Side-chain swaps in a minibinder against a Pedobacter protein

The target was a nuclear transport factor 2 family protein from Pedobacter.

Target sequence: MTPNEQLINKFYTAFAHSDFKTMQESYADDAIFNDPVFGNLNADQVRAMWQMLISRGKDLKIEFGQIEQQDEEKVTAIWKASYLFTATGKKVINNVKSSFEIKEGKITNQTDEFDFKKWAKQAFGFGGWLLGGTRNFKEKVGEQARKNLMGFMKKISQP

Starting binder sequence: MTLEEFKQRIKTFLEANGVDRVDERLNFSEERWQAFFEKMENPSEEEIAELEQALQFFLGIPEEKGSIDAGERFLIEFLRAYIQLQREKLNQ

Backbone model:
Amino acid sequence: MTPNEQLINKFYTAFAHSDFKTMQESYADDAIFNDPVFGNLNADQVRAMWQMLISRGKDLKIEFGQIEQQDEEKVTAIWKASYLFTATGKKVINNVKSSFEIKEGKITNQTDEFDFKKWAKQAFGFGGWLLGGTRNFKEKVGEQARKNLMGFMKKISQP
Amino acid sequence: MTLEEFKQRIKTFLEANGVDRVDERLNFSEERWQAFFEKMENPSEEEIAELEQALQFFLGIPEEKGSIDAGERFLIEFLRAYIQLQREKLNQ
């Protein structure tokens, strides 16, 4: 493994062991993140997001592999998250492809990709199967996710 | 109930609720209708509740909000018709 591949291996190994602090330390302070649900997050927000998902996740299990350096600064990986979706109690198995930019041993950019319609079907059951392909449903899910993240960040910053 | 009877009852509810161009909007492939009907024919009470929950989440606010596009509005009315049909079955 290259040093950059070793960083990403450490990142997902930490995720699989509920070690959000190691995940948070992997990010540069100016890092940016994007996925289909949370949208664009800055470094503080993505650090908090992983902490929130680990802290509030139910039956969370992480599997990962295919960590591959694509060029001097870019690494890709695939991973699978299995968990109970809190709002509905339904089991979700989400397959994600992640693309990282790494500079000086820190993640500076991360883009996560997954099939939102497949996720929605699992997370919301019958209603997700029917509504998950609509733009408005995706926007509402994202809005709620960001609201949850903001609330979590306020909670952990209070004395 | 047959697939054709199911289609007709959905059409009737949509027209009664003021949806226009129902025939055009319900012009799905036969394979899609078959798959939908098979899944939707006998939902559990839990599945109906899941749909109601997702629909409420989808709307977020009263219907007078004009931000929902025509395709999404049609889907909402379709699902309301479906829920009404299923509620009638449960109250028999």
């Amino acid at each position: 493994m290259t040093p950059n591949e070793q960083l990403i291996n450490k990142f997902y190994t930490a995720f699989a062991h509920s070690d959000f602090k190691t995940m948070q330390e992997s990010y540069a302070d100016d890092a940016i993140f994007n996925d289909p649900v949370f949208g664009n997050l800055n470094a503080d927000q993505v650090r908090a997001m992983w902490q929130m998902l680990i802290s509030r996740g139910k039956d969370l299990k992480i599997e990962f592999g295919q960590i591959e350096q694509q060029d001097e600064e870019k690494v890709t990986a695939i991973w699978k998250a299995s968990y109970l979706f809190t709002a509905t109690g339904k089991k979700v198995i989400n397959n994600v492809k992640s693309s990282f930019e790494i500079k000086e041993g820190k993640i500076t950019n991360q883009t996560d990709e997954f099939d939102f319609k497949k996720w929605a079907k699992q997370a919301f059951g019958f209603g997700g199967w029917l509504l998950g392909g609509t733009r408005n449903f995706k926007e509402k899910v994202g809005e709620q996710a960001r609201k949850n993240l903001m609330g979590f960040m306020k909670k952990i910053s209070q004395p | 109930m047959t697939l054709e009877e199911f289609k007709q009852r959905i059409k009737t509810f949509l027209e009664a609720n003021g949806v226009d161009r129902v025939d055009e909007r319900l012009n799905f492939s036969e394979e899609r209708w078959q798959a939908f009907f098979e899944k939707m024919e006998n939902p559990s009470e839990e599945e109906i509740a899941e749909l109601e929950q997702a629909l409420q989440f989808f709307l977020g606010i009263p219907e007078e909000k004009g931000s929902i596009d025509a395709g999404e509005r049609f889907l909402i009315e379709f699902l309301r018709a479906y829920i009404q049909l299923q509620r009638e079955k449960l109250n028999q």

All structures and outcomes described here were computed predictions, and none was verified by measurement.

The first variant, E72D with L75R, appeared detrimental to predicted binding. In the starting design, which remained the template, binder Glu72 formed a salt bridge with target Arg135 and hydrogen bonds to the backbone of Arg135 and Asn136, while binder Leu75 rested against target Leu131. The variant could not be placed reliably, perhaps because a shorter acid and a charge beside leucine suited this arrangement poorly.

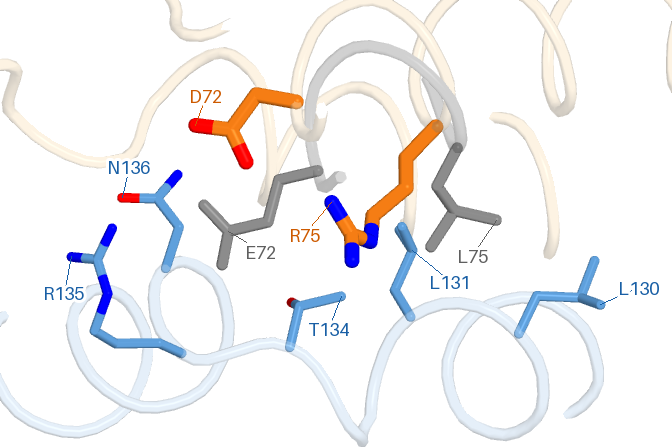
E72D and L75R overlaid on the earlier pose near target Leu131, Arg135 and Asn136, with old side chains gray, new ones orange and target residues blue. Only one of the repeated predictions is pictured each time, with dashes for its possible hydrogen bonds; a bond that most other predictions lack is treated as absent in the text.

Edited by E50L and I68A, the binder was expected to hold the target less strongly. Binder Glu50 had paired with target Lys90 and hydrogen-bonded to the backbone of target Phe126, whereas binder Ile68 only grazed target Asn136. No dependable pose emerged, and I suspected the lost carboxylate, since leucine can make neither polar interaction.

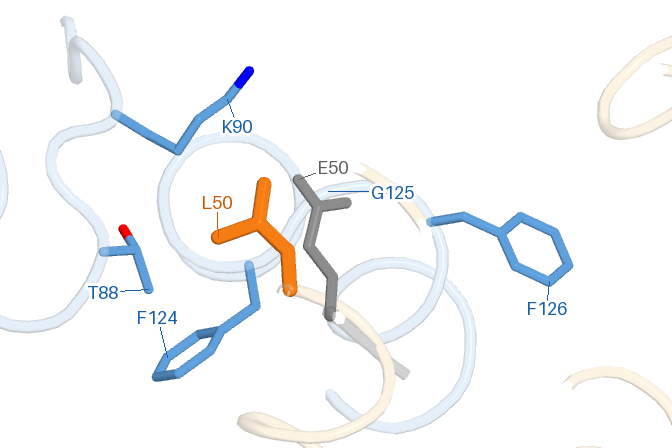
E50L near target Lys90, Gly125 and Phe126.

Owing to E64Q and L75P, the modelled complex strengthened greatly, and this variant became the template. Binder position 64 made no lasting contact before or after, while Pro75, in helix 5, lay against target Asn136 instead of Leu131. The binder shifted: its Met40 left target Phe126, Trp129 and Leu130, its Phe28 reached target Thr134, and its Arg32 engaged target Trp129. Proline may have encouraged this reseating by distorting the helix, but neither swap was tested alone.

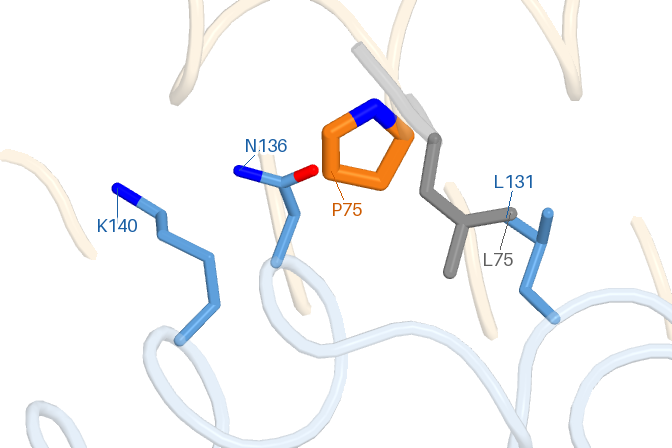
L75P near target Leu131, Asn136 and Lys140, with the old binder overlaid on the new pose.

As I saw it, R32K with E50D was a large loss for predicted binding. Binder Arg32 had lain against target Trp129 and hydrogen-bonded to its backbone, while binder Glu50 bridged target Lys90 and the Phe126 backbone. Both charges were preserved, yet the pose became uncertain, suggesting that reach or shape mattered at one or both positions.

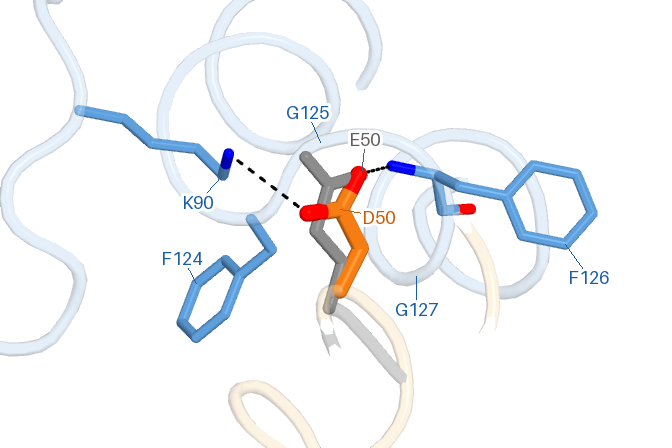
E50D near target Lys90, Gly125 and Phe126.

K39I with L51Y appeared strongly detrimental to modelled binding. Binder Lys39 had touched target Phe126 and Trp129, and binder Leu51 also met that phenylalanine. The variant found no convincing placement; tyrosine may have been too bulky, or branched isoleucine a poor substitute for lysine's long, flexible chain.

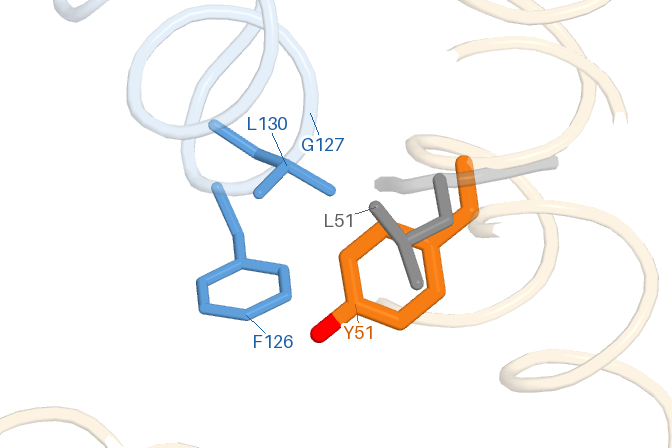
L51Y near target Phe126, Gly127 and Leu130.

With R25Q and D69Y, the binder was predicted to bind more strongly, and both swaps entered the template. Binder Arg25 had only brushed target Asn136, whereas Gln25 hydrogen-bonded to it, a natural pairing of amides. Binder position 69 had no steady partner as either residue. Elsewhere, binder Phe58 and Phe74 gained hydrophobic contacts with target Val141 and Leu131, respectively.

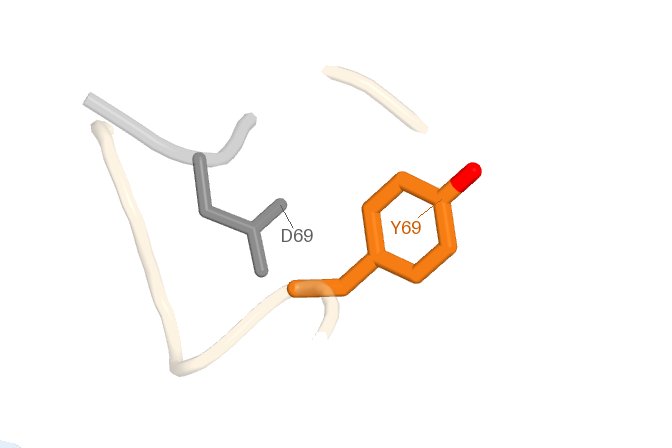
D69Y with the old binder overlaid on the new pose and no target residue near enough to draw.

Owing to A35R and F57I, the computed complex weakened sharply. Binder Ala35 had sat against target Trp129, and binder Phe57 had spanned target Ala87, Phe124, Val141 and Gln144. Without a trustworthy pose, I could only infer that arginine crowded the tryptophan or that isoleucine covered less surface than the ring.

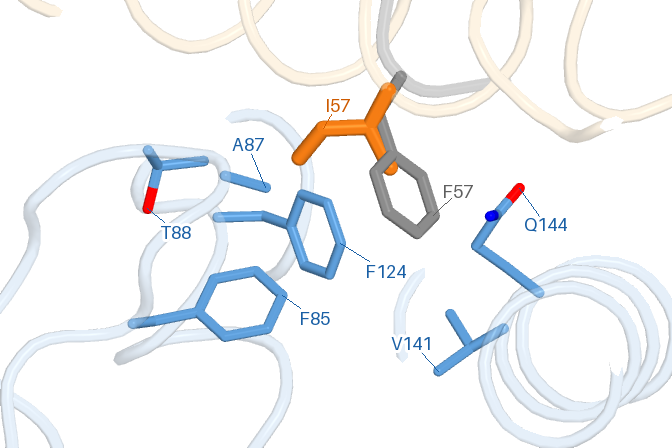
F57I overlaid on the earlier pose near target Ala87, Phe124, Val141 and Gln144.

To my eye, E50L with F74M was a heavy loss for predicted binding. Binder Leu50 still touched target Lys90, but the salt bridge and backbone hydrogen bond were gone. Binder Met74 failed to keep the ring's contacts with target Leu131 and Asn136. The binder moved, losing the hydrogen bonds of its Gln25 and Arg32, and new packing by its Ala54 and Phe58 evidently did not compensate.

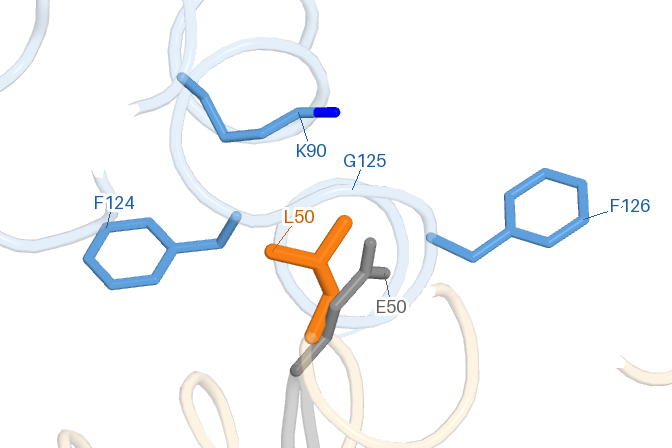
E50L near target Lys90, Phe124 and Phe126.

E50K with F74L appeared highly detrimental to computed binding. The swaps replaced the binder's acid facing target Lys90 and its ring beside target Leu131 and Asn136, leaving no reliable pose. Repulsion between the two lysines was a plausible contributor.

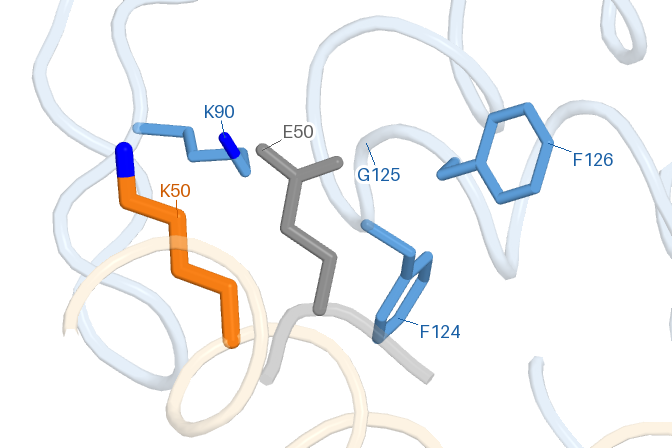
E50K near target Lys90, Gly125 and Phe126.

Edited by R32F and E50I, the binder was expected to bind far less strongly. Phenylalanine removed binder Arg32's like charge near target Lys117, but neither new side chain could reproduce the hydrogen bonds to the target backbone at Trp129 and Phe126, or the Lys90 salt bridge. That may explain why the placement was uncertain.

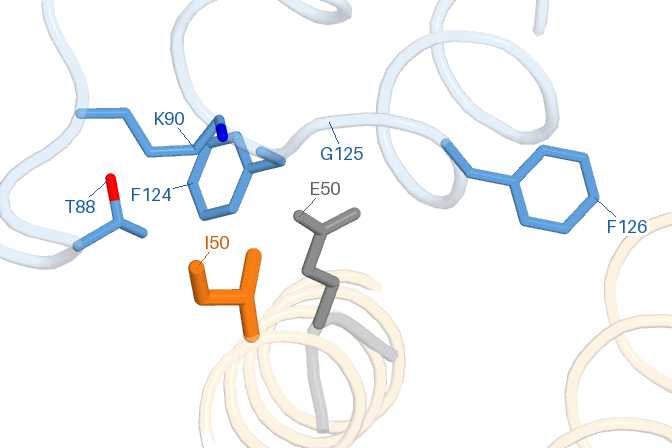
E50I near target Thr88, Lys90 and Phe126.

Owing to E47R and P75L, the predicted complex strengthened, giving a new template. Binder position 47 lay against target Phe126 as either residue. The restored binder Leu75 met target Leu131, Asn136, Phe137 and Lys140, where proline had reached only Asn136. Binder Glu72 gained a salt bridge to target Lys140, although binder Phe74 left target Leu131. Leucine seemed to fit more fully here than in the starting pose, so proline was not needed to keep the earlier gain.

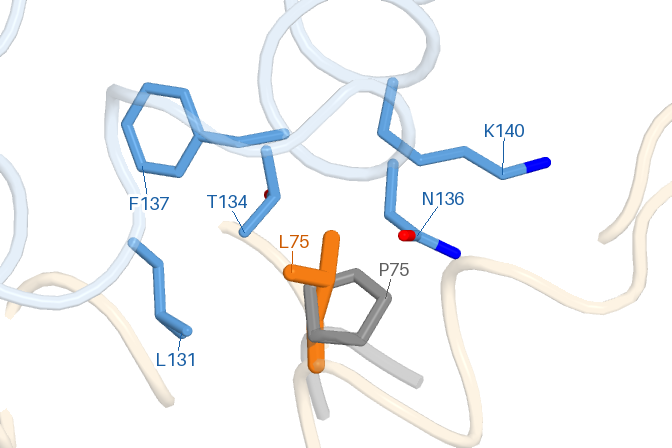
P75L near target Leu131, Asn136, Phe137 and Lys140.

The way I saw it, D20E with E72D was a non-event for predicted binding, and the template was kept. Binder position 20 had no persistent target contact either way. Binder Asp72 still touched target Lys140 without the salt bridge, suggesting that this bridge contributed little.

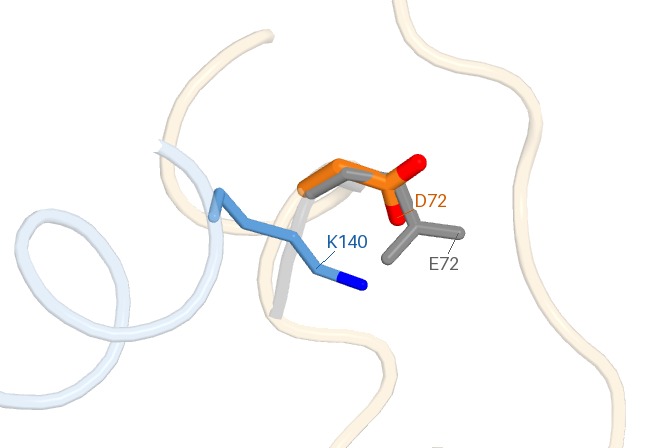
E72D beside target Lys140.

L51Y with Y82I appeared severely detrimental to modelled binding. Binder Leu51 and Tyr82 had both nestled against target Phe126 and Leu130. Moving the ring from one position to the other gave no credible pose, so this patch probably required a particular shape as well as hydrophobicity.

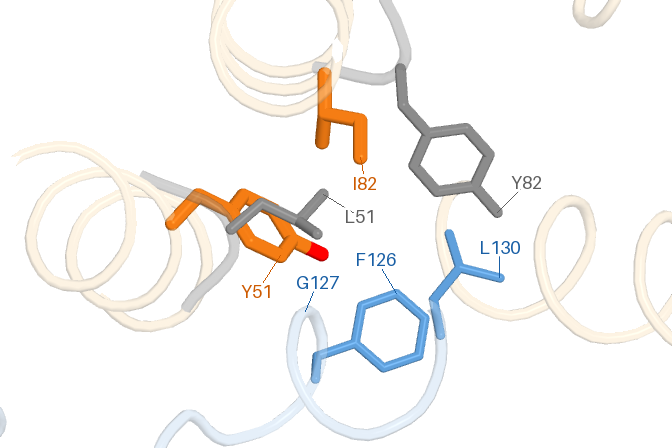
L51Y and Y82I near target Phe126, Gly127 and Leu130.

With E50I and Y69F, the binder was predicted to hold the target much less strongly. Binder Tyr69, by then against target Arg135, lost only its hydroxyl, while binder position 50 lost the carboxylate serving target Lys90 and the Phe126 backbone. The pose was unresolved, but the latter change seemed the likelier cause.

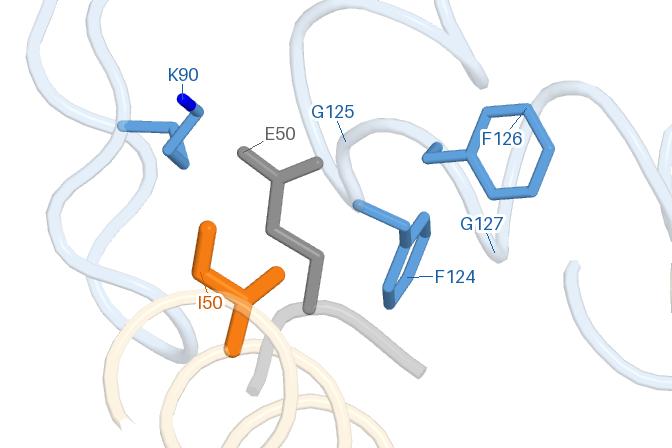
E50I near target Lys90, Gly125 and Phe126.

Owing to Y69D and Q86M, the modelled complex strengthened, and both swaps were carried forward. Binder position 69 traded contact with target Arg135 for a salt bridge to Lys140, despite the target's nearby Glu143. Binder Met86 settled against target Phe126, which glutamine had scarcely reached, as befits a flexible nonpolar chain beside a ring. Binder Gln64 also gained hydrogen bonds to target Gln144 and Lys147, though binder Lys65 approached the like charge of target Lys140.

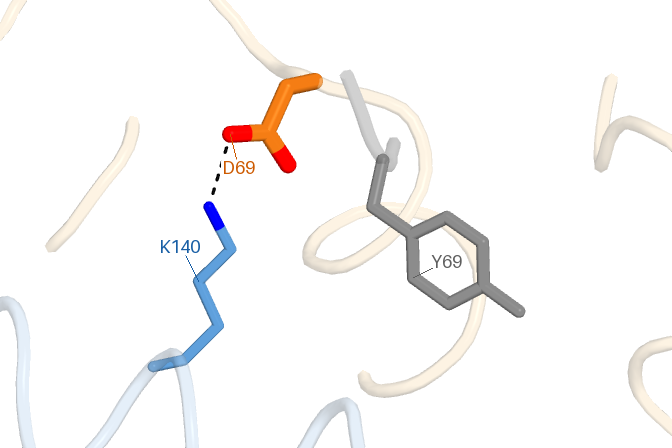
Y69D beside target Lys140, with the old binder overlaid on the new pose.

In my reading, A35Y with E72R was a large loss for predicted binding. Binder Tyr35 kept alanine's contact with target Trp129, adding a hydrogen bond to its backbone and contact with target Leu130, but binder Phe36 and Lys39 lost the tryptophan, perhaps displaced by the larger ring. Binder Arg72 hardly met target Lys140 and replaced a salt bridge with a like charge. Since that bridge had seemed dispensable, crowding or repulsion was the more plausible explanation.

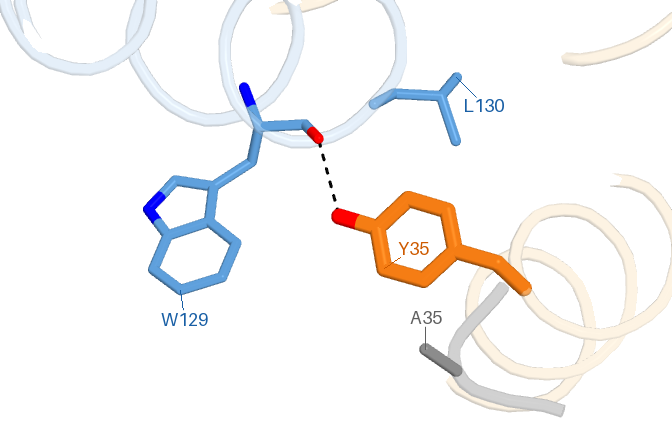
A35Y near target Trp129 and Leu130.

The best design was the template that emerged from Y69D and Q86M, predicted to bind far better than the start and with a confidently modelled interface. It carried R25Q, E47R, E64Q and Q86M, positions 69 and 75 having returned to their original residues.

Final binder sequence: MTLEEFKQRIKTFLEANGVDRVDEQLNFSEERWQAFFEKMENPSEERIAELEQALQFFLGIPEQKGSIDAGERFLIEFLRAYIQLMREKLNQ

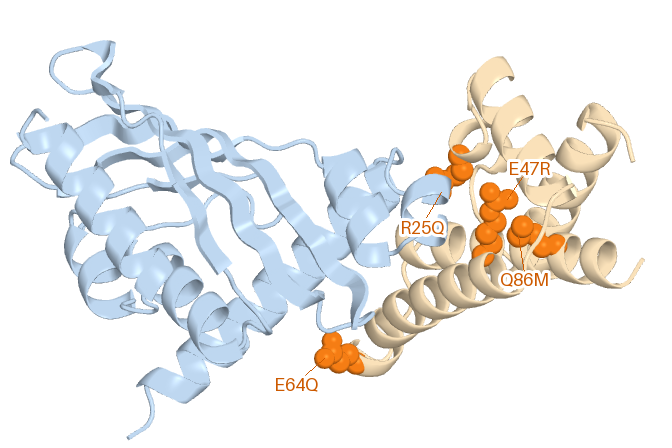
The whole final complex, with the target pale blue, the binder pale orange and side chains that differ from the start as orange spheres.

Overall, the predictions favored a closely fitted, largely nonpolar cover for the target's helices. Binder Phe36, Leu51, Tyr82 and Met86, with a small Ala35 and long chains at 32, 39 and 47, surrounded target Phe126, Trp129 and Leu130. Binder Leu75, Phe78 and Leu79 covered target Leu131, and the binder's rings at 57 and 58 extended the cover to target Phe124, Phe137 and Val141.

Around that core, the predictions favored binder glutamate at 50 for target Lys90 and the Phe126 backbone, arginine at 32 for the target's Trp129 backbone, hydrogen-bonding glutamines at 25 and 64, and acids at 69 and 72 facing target Lys140. They disfavored every variant that replaced binder Glu50, Arg32, Phe57 or Phe74, put tyrosine at 51, or added bulk at 35. Because the swaps always came in pairs, each preference for a single position remained an inference.